# Fitting a minibinder to the Ig-like domain of alpha-protein kinase 2

How does a helix grip a surface where greasy side chains lie among charged groups and exposed backbone? It has to cover the nonpolar parts without stranding polar atoms that were well served by water. That is the problem posed by our site on the Ig-like domain of mouse alpha-protein kinase 2. All the structures and binding effects here are computed, and none is measured.

The target sequence: PVLLKRIQAEMAPEHSGNIKLSCQFSEIHEDSTVCWTKDSKSIAQAKKSAGDNSSVSLAIVQAGQKDQGLYYCCLKNSYGKVTAEFNLT

Our starting binder, 74 residues long: SEKERYKYFEREIKKAKKRILKKAKKEGLSTKELGKELMKDAEKIRKKKGLKPYEYMNELLVRAFFALNAALNQ

Modelled complex:
């Protein structure tokens, strides 16, 4: 797998005070695991199947200073893994 | 040019940040209210010059939001 779009942050218009992190990987051809990490701790996981949307996102609810830090998003399958990073400040 | 549009939006967001900070210190705005005010001002700024939504606008807004939170929690 490869990273097609880097992690981007945006404010969520329908949920004021929320922030959405998103990125896009290459097309999902087989079962894959997506893991979001903040400051070396796993904070969310999801599974993807062949044909699933290759865009992934993380919602940060009522975002504040506690949510600043270094985020990673990793997609892993039998072909390998790819990791994207973003420093939320 | 794209550089001129970026500079315009960045400058106007800095002004909006100052206005919102003064309001928040005076009225005690919540995190949700800070976000609403910032997004409202950003939309007005963008539309005043007929700007399309660009990716850099999203990141500028997020960073402005955290700067506001930092200033209010000190």
């Amino acid at each position: 797998p490869v990273l097609l779009k880097r992690i981007q942050a945006e404010m969520a218009p329908e949920h004021s005070g929320n922030i959405k992190l998103s990125c896009q990987f290459s097309e999902i051809h087989e079962d894959s695991t997506v893991c979001w990490t903040k400051d070396s701790k796993s904070i969310a996981q999801a599974k993807k199947s062949a044909g699933d949307n290759s865009s992934v996102s993380l919602a940060i609810v009522q975002a504040g200073q506690k949510d600043q830090g270094l985020y990673y998003c990793c997609l892993k399958n039998s072909y390998g893994k790819v990791t994207a990073e973003f420093n939320l400040t | 040019s794209e550089k001129e549009r970026y500079k315009y939006f960045e400058r106007e967001i800095k002004k909006a940040k100052k206005r919102i900070l003064k309001k928040a210190k005076k009225e005690g705005l919540s995190t949700k209210e800070l976000g609403k005010e910032l997004m409202k001002d950003a939309e007005k700024i963008r539309k005043k010059k007929g700007l399309k939504p660009y990716e850099y606008m999203n990141e500028l807004l997020v960073r402005a939001f955290f700067a506001l939170n930092a200033a209010l929690n000190q």

The binder's third helix supplies most of the interface, with help from its second. Each round mutates the best binder so far, the incumbent, and is judged against it.

## 1. M39L and N69D

Together, M39L and N69D are expected to leave affinity about unchanged. In the binder's second helix, Leu39 keeps methionine's contacts with the target's Met11 and Pro13 but loses Ala12. In the third, Asn69 only grazes target Ala63, whereas Asp69 hydrogen-bonds to the backbone of target Gln65. Binder Arg63 also loses a hydrogen bond to target Thr89. Gains and losses may cancel, and we keep the starting design.

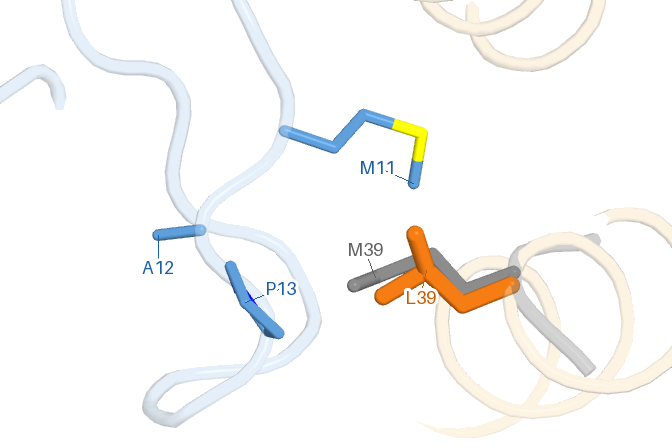
M39L beside target Met11, Ala12 and Pro13, with the old side chain gray, the new one orange and target residues blue. These views use one predicted model apiece and draw its polar contacts as dashes; the text counts only contacts that most of the models share.

## 2. L61W

L61W is expected to reduce affinity. The binder's Leu61, in the third helix, rests against target Met11. With tryptophan there, no reliable bound arrangement emerges, so we cannot read new contacts. The indole may simply be too bulky. Leucine stays.

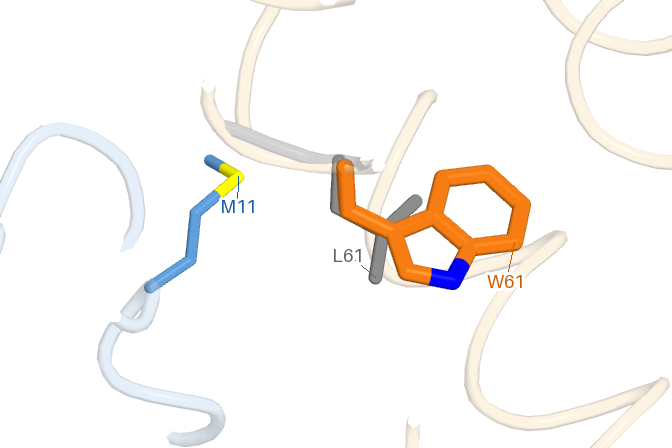
L61W shown with target Met11.

## 3. V62F and F66T

For V62F with F66T, we expect a large loss of affinity. Binder Val62 lies against the target's Ala9, Glu10 and Ile19, while binder Phe66 covers Ile19, Gly64, Gln68, Leu88 and Thr89. The variant cannot be placed with confidence. Crowding at one position and lost nonpolar surface at the other are both plausible, and we take neither mutation.

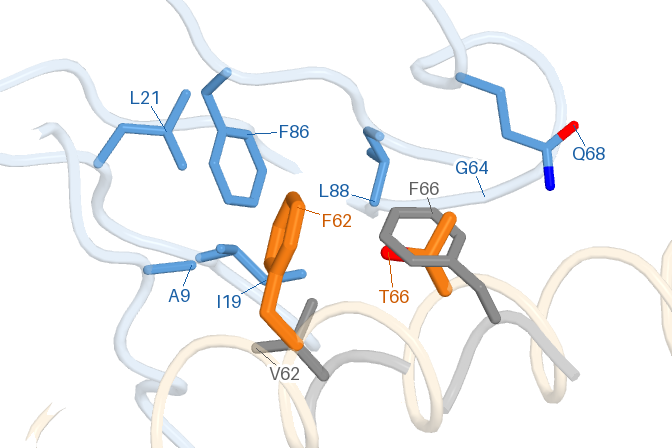
V62F and F66T among target residues including Ala9, Ile19, Phe86 and Leu88.

## 4. E59Y and L61F

E59Y and L61F together are also expected to reduce affinity sharply. Binder Glu59 forms a salt bridge with target Arg6, which neutral tyrosine cannot reproduce, and phenylalanine puts a rigid ring where leucine meets target Met11. The binding geometry becomes uncertain, either change could be responsible, and the incumbent stands.

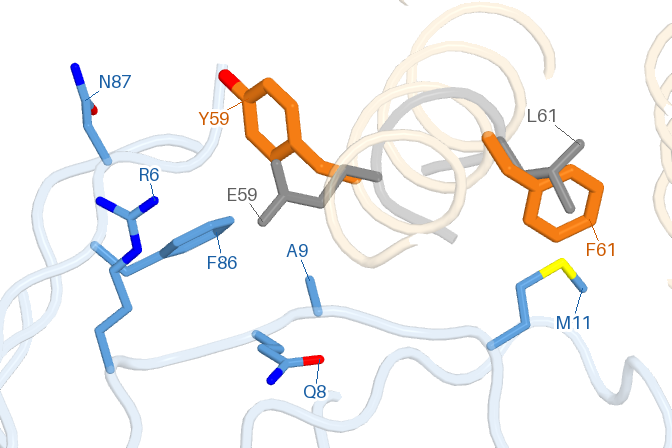
E59Y and L61F with nearby target residues, including Arg6, Met11 and Phe86.

## 5. E55L and R63N

Affinity is expected to fall with E55L and R63N. In the binder's third helix, Glu55 hydrogen-bonds to target Gln8, and Arg63 to target Thr89, including its backbone. Leucine's side chain cannot hydrogen-bond, and asparagine has much less reach than arginine. Without a trustworthy model of this complex, those remain possible explanations. We drop the pair.

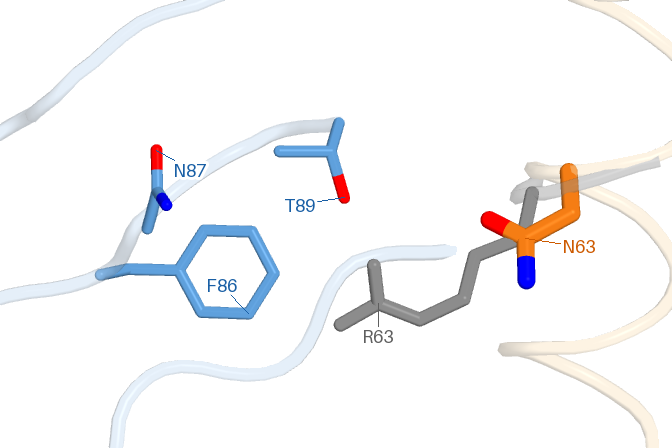
R63N near target Phe86, Asn87 and Thr89.

## 6. V62L

V62L alone is expected to reduce affinity. It adds just one carbon and moves the branch point outward, yet the binder's placement becomes unclear. I infer that the space against target Ala9, Glu10 and Ile19 suits a compact side chain, which would also fit the earlier result with phenylalanine. Valine remains.

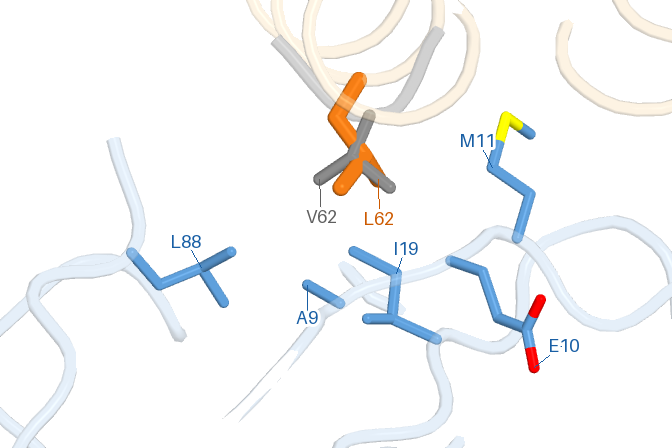
V62L amid target Ala9, Glu10, Met11, Ile19 and Leu88.

## 7. K32R and F66W

With K32R and F66W, we again expect weaker affinity. Binder Lys32, in the second helix, leans on target Ser16, and Phe66 occupies the patch around target Ile19 and Leu88. Both replacements keep the chemical class while adding bulk. No dependable complex results, so we cannot tell which is poorly tolerated, and neither is kept.

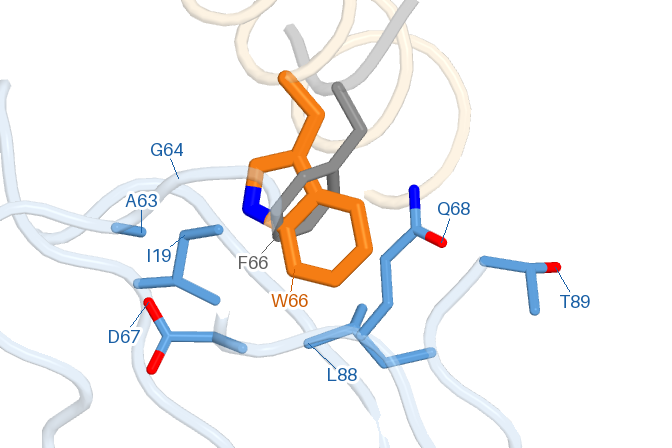
F66W with surrounding target residues, including Ile19, Gly64, Gln68 and Leu88.

## 8. N69Q

N69Q is expected to enhance affinity greatly. Where asparagine merely brushes target Ala63, the binder's new Gln69 hydrogen-bonds to that residue's backbone. One extra methylene apparently brings the amide within reach of the loop, outweighing some lost packing between binder Glu55 and target Gln8. This becomes the incumbent.

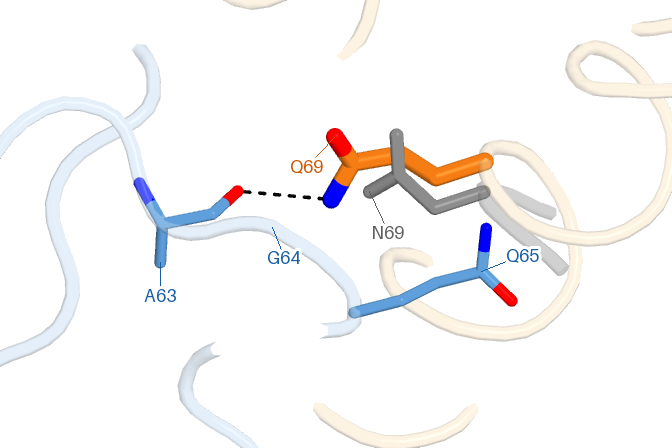
N69Q alongside target Ala63, Gly64 and Gln65.

## 9. Y56E

Y56E is expected to enhance affinity further. Neither tyrosine nor glutamate at this third-helix position holds a steady contact with the target. Elsewhere, however, binder Glu55 regains its packing against target Gln8, binder Glu59 meets target Phe86, and binder Asn73 hydrogen-bonds to target Gln65. The effect seems indirect, perhaps a change in how the helix sits. We carry Glu56 forward.

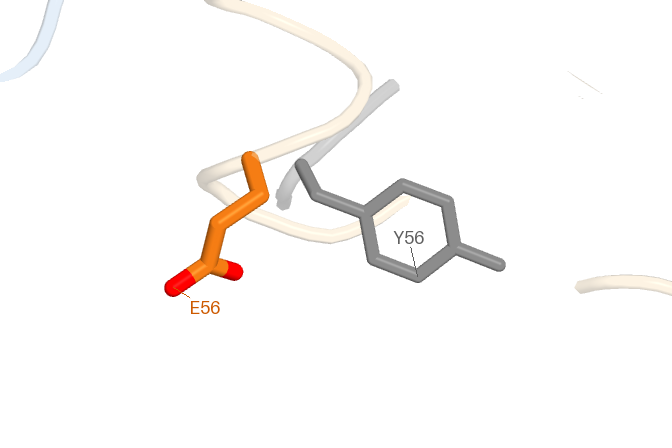
Y56E, with no target residue close enough to be drawn.

## 10. L61M

We expect L61M to reduce affinity. In the incumbent, Leu61 only skims target Met11, and methionine makes fuller contact. But binder Glu59 loses its contact with target Phe86. Closer packing at one spot may disturb the fit at another, and leucine is retained.

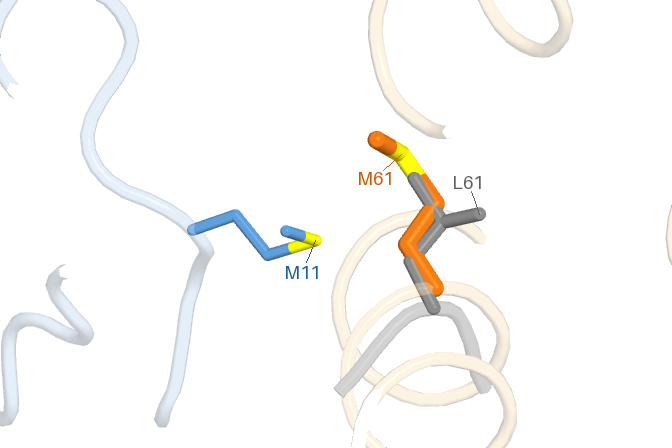
L61M next to target Met11.

## 11. E55D and L61F

A steep drop in affinity is expected from E55D with L61F. Binder Glu55 now has a salt bridge to target Arg6 and a hydrogen bond to Gln8; the shorter aspartate loses both, though it still touches Gln8. Phe61 makes no better contact with target Met11 than leucine does, and binder Val62 loses touch with that methionine. We cannot apportion the loss, and both mutations are set aside.

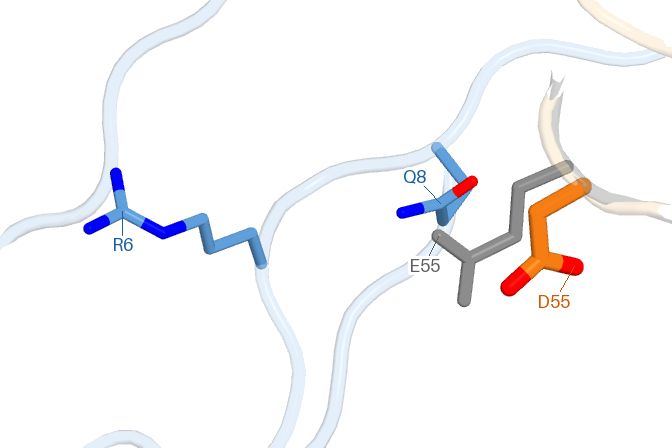
E55D with target Arg6 and Gln8.

## 12. T31N and E55V

T31N with E55V is expected to enhance affinity. In the second helix, Thr31 lies against target Gly17 and Gln62, whereas Asn31 just grazes target Ala63. Val55 keeps the packing against target Gln8 but gives up glutamate's polar interactions.

Meanwhile, binder Glu59 gains packing and a backbone hydrogen bond with target Ala9, and binder Gln69 adds a bond to the backbone of target Gln65. Binder Phe66 loses target Ala63, and Asn73 loses its bond to Gln65. The new backbone bonds may more than repay the losses, though neither mutation can be credited alone. Both enter the incumbent.

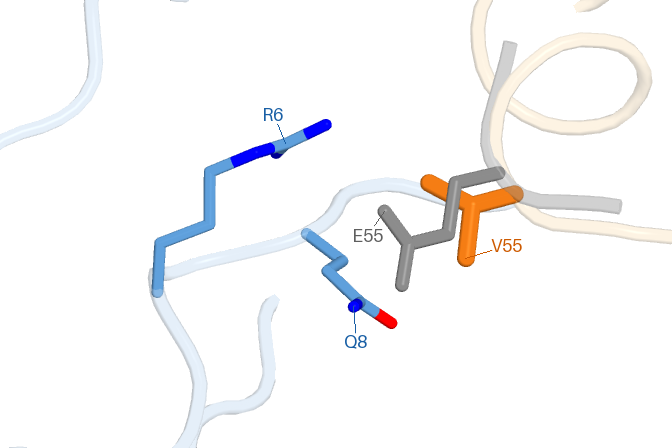
E55V with target Arg6 and Gln8.

## 13. L61R

L61R is expected to reduce affinity severely. Arginine, like leucine, has only glancing contact with target Met11. Binder Val62 gains target Ile19, but binder Met39 loses target Pro13, and Glu59 loses its bond to the Ala9 backbone. Given the other replacements here, I suspect leucine's shape helps position its neighbors. It stays.

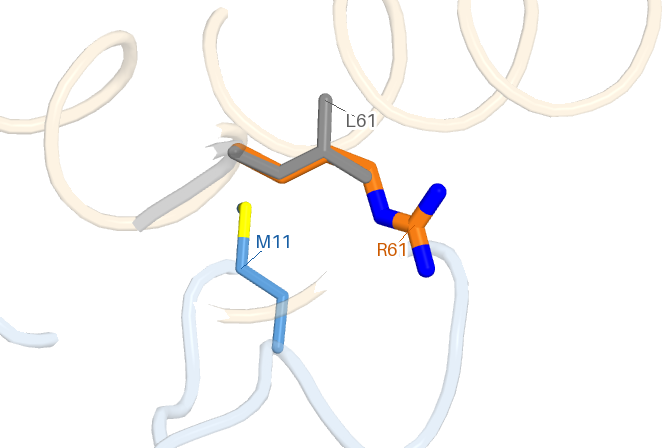
L61R beside target Met11.

## 14. K32G

Reduced affinity is the expectation for K32G. Binder Lys32 rests against target Ser16, while glycine makes only faint contact with Ser16 and Gly17. Binder Asn73 recovers its hydrogen bond to target Gln65, apparently too little compensation. Glycine may also loosen the helix, and we keep lysine.

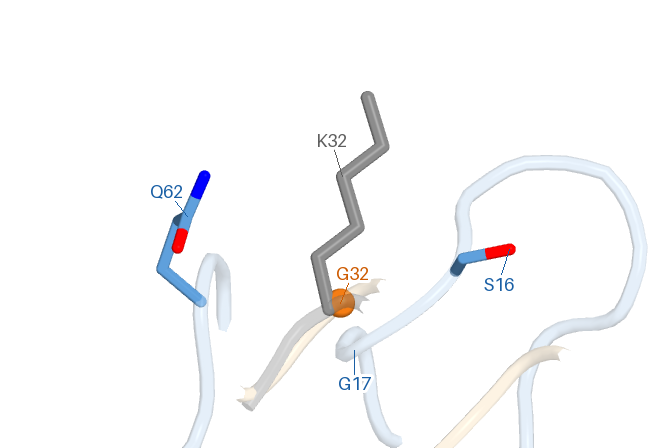
K32G near target Ser16, Gly17 and Gln62.

## 15. F66E and Q69I

F66E combined with Q69I is expected to cause a large fall in affinity. Glutamate replaces the binder ring covering target Ile19 and Leu88 with a charge, and isoleucine cannot make Gln69's bonds to the backbone of target Ala63 and Gln65. The variant has no well-defined bound position. Either mismatch could matter, and the incumbent holds.

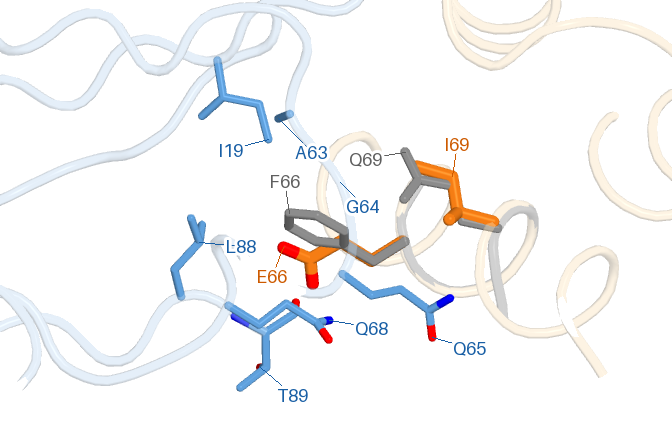
F66E and Q69I laid onto the earlier design's pose, with target residues including Ile19, Ala63, Gln65 and Leu88.

## 16. E59D

E59D is expected to reduce affinity dramatically. Binder Glu59 forms a salt bridge with target Arg6, bonds to the Ala9 backbone and lies against Ala9 and Phe86. Aspartate retains only marginal contact with those last two. The charge is the same, so reach appears to be what counts. Glutamate stays.

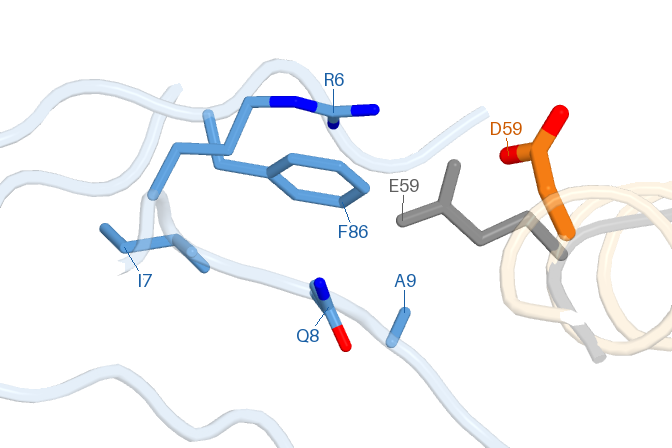
E59D with target Arg6, Ile7, Gln8, Ala9 and Phe86.

## What this target wants

The best design comes from round 12 and carries T31N, E55V, Y56E and N69Q. Its modelled interface is confident, and its affinity is expected to be far greater than at the start.

Its sequence: SEKERYKYFEREIKKAKKRILKKAKKEGLSNKELGKELMKDAEKIRKKKGLKPYVEMNELLVRAFFALQAALNQ

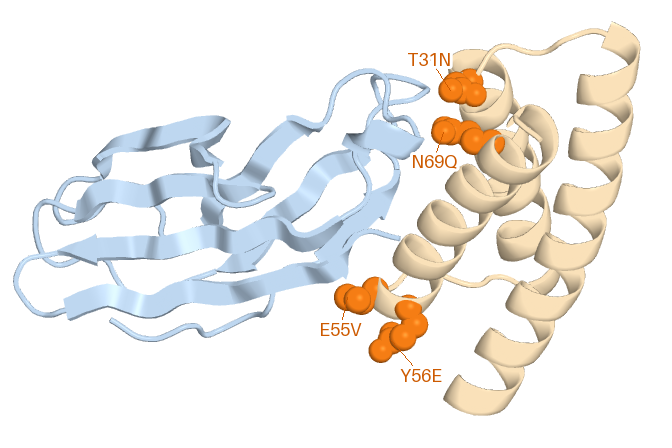
The final complex, with the target pale blue, the binder pale orange and side chains that differ from the start as orange spheres.

The predictions favor a nonpolar center on the binder's third helix. Compact Val62 meets target Ala9, Glu10 and Met11; Phe65, never varied, covers target Met11, Ile19 and Ala63; and Phe66 spans target Ile19 and Leu88. From the second helix, Met39 meets target Met11 and Pro13, and Lys32 reaches Ser16.

Around that center, they favor polar side chains with enough length: binder Glu59 for target Arg6 and the Ala9 backbone, and binder Gln69 for the backbone of target Ala63 and Gln65. Binder position 55 can do without a charge, at least alongside Asn31, and Glu56 is preferred to tyrosine despite making no steady contact.

They argue against enlarging the binder's Val62, shortening Glu59, stripping Lys32 to glycine or replacing Leu61, however light its own contact. Every replacement of Phe66 also comes with weaker predicted binding, though each was tried only with a second mutation.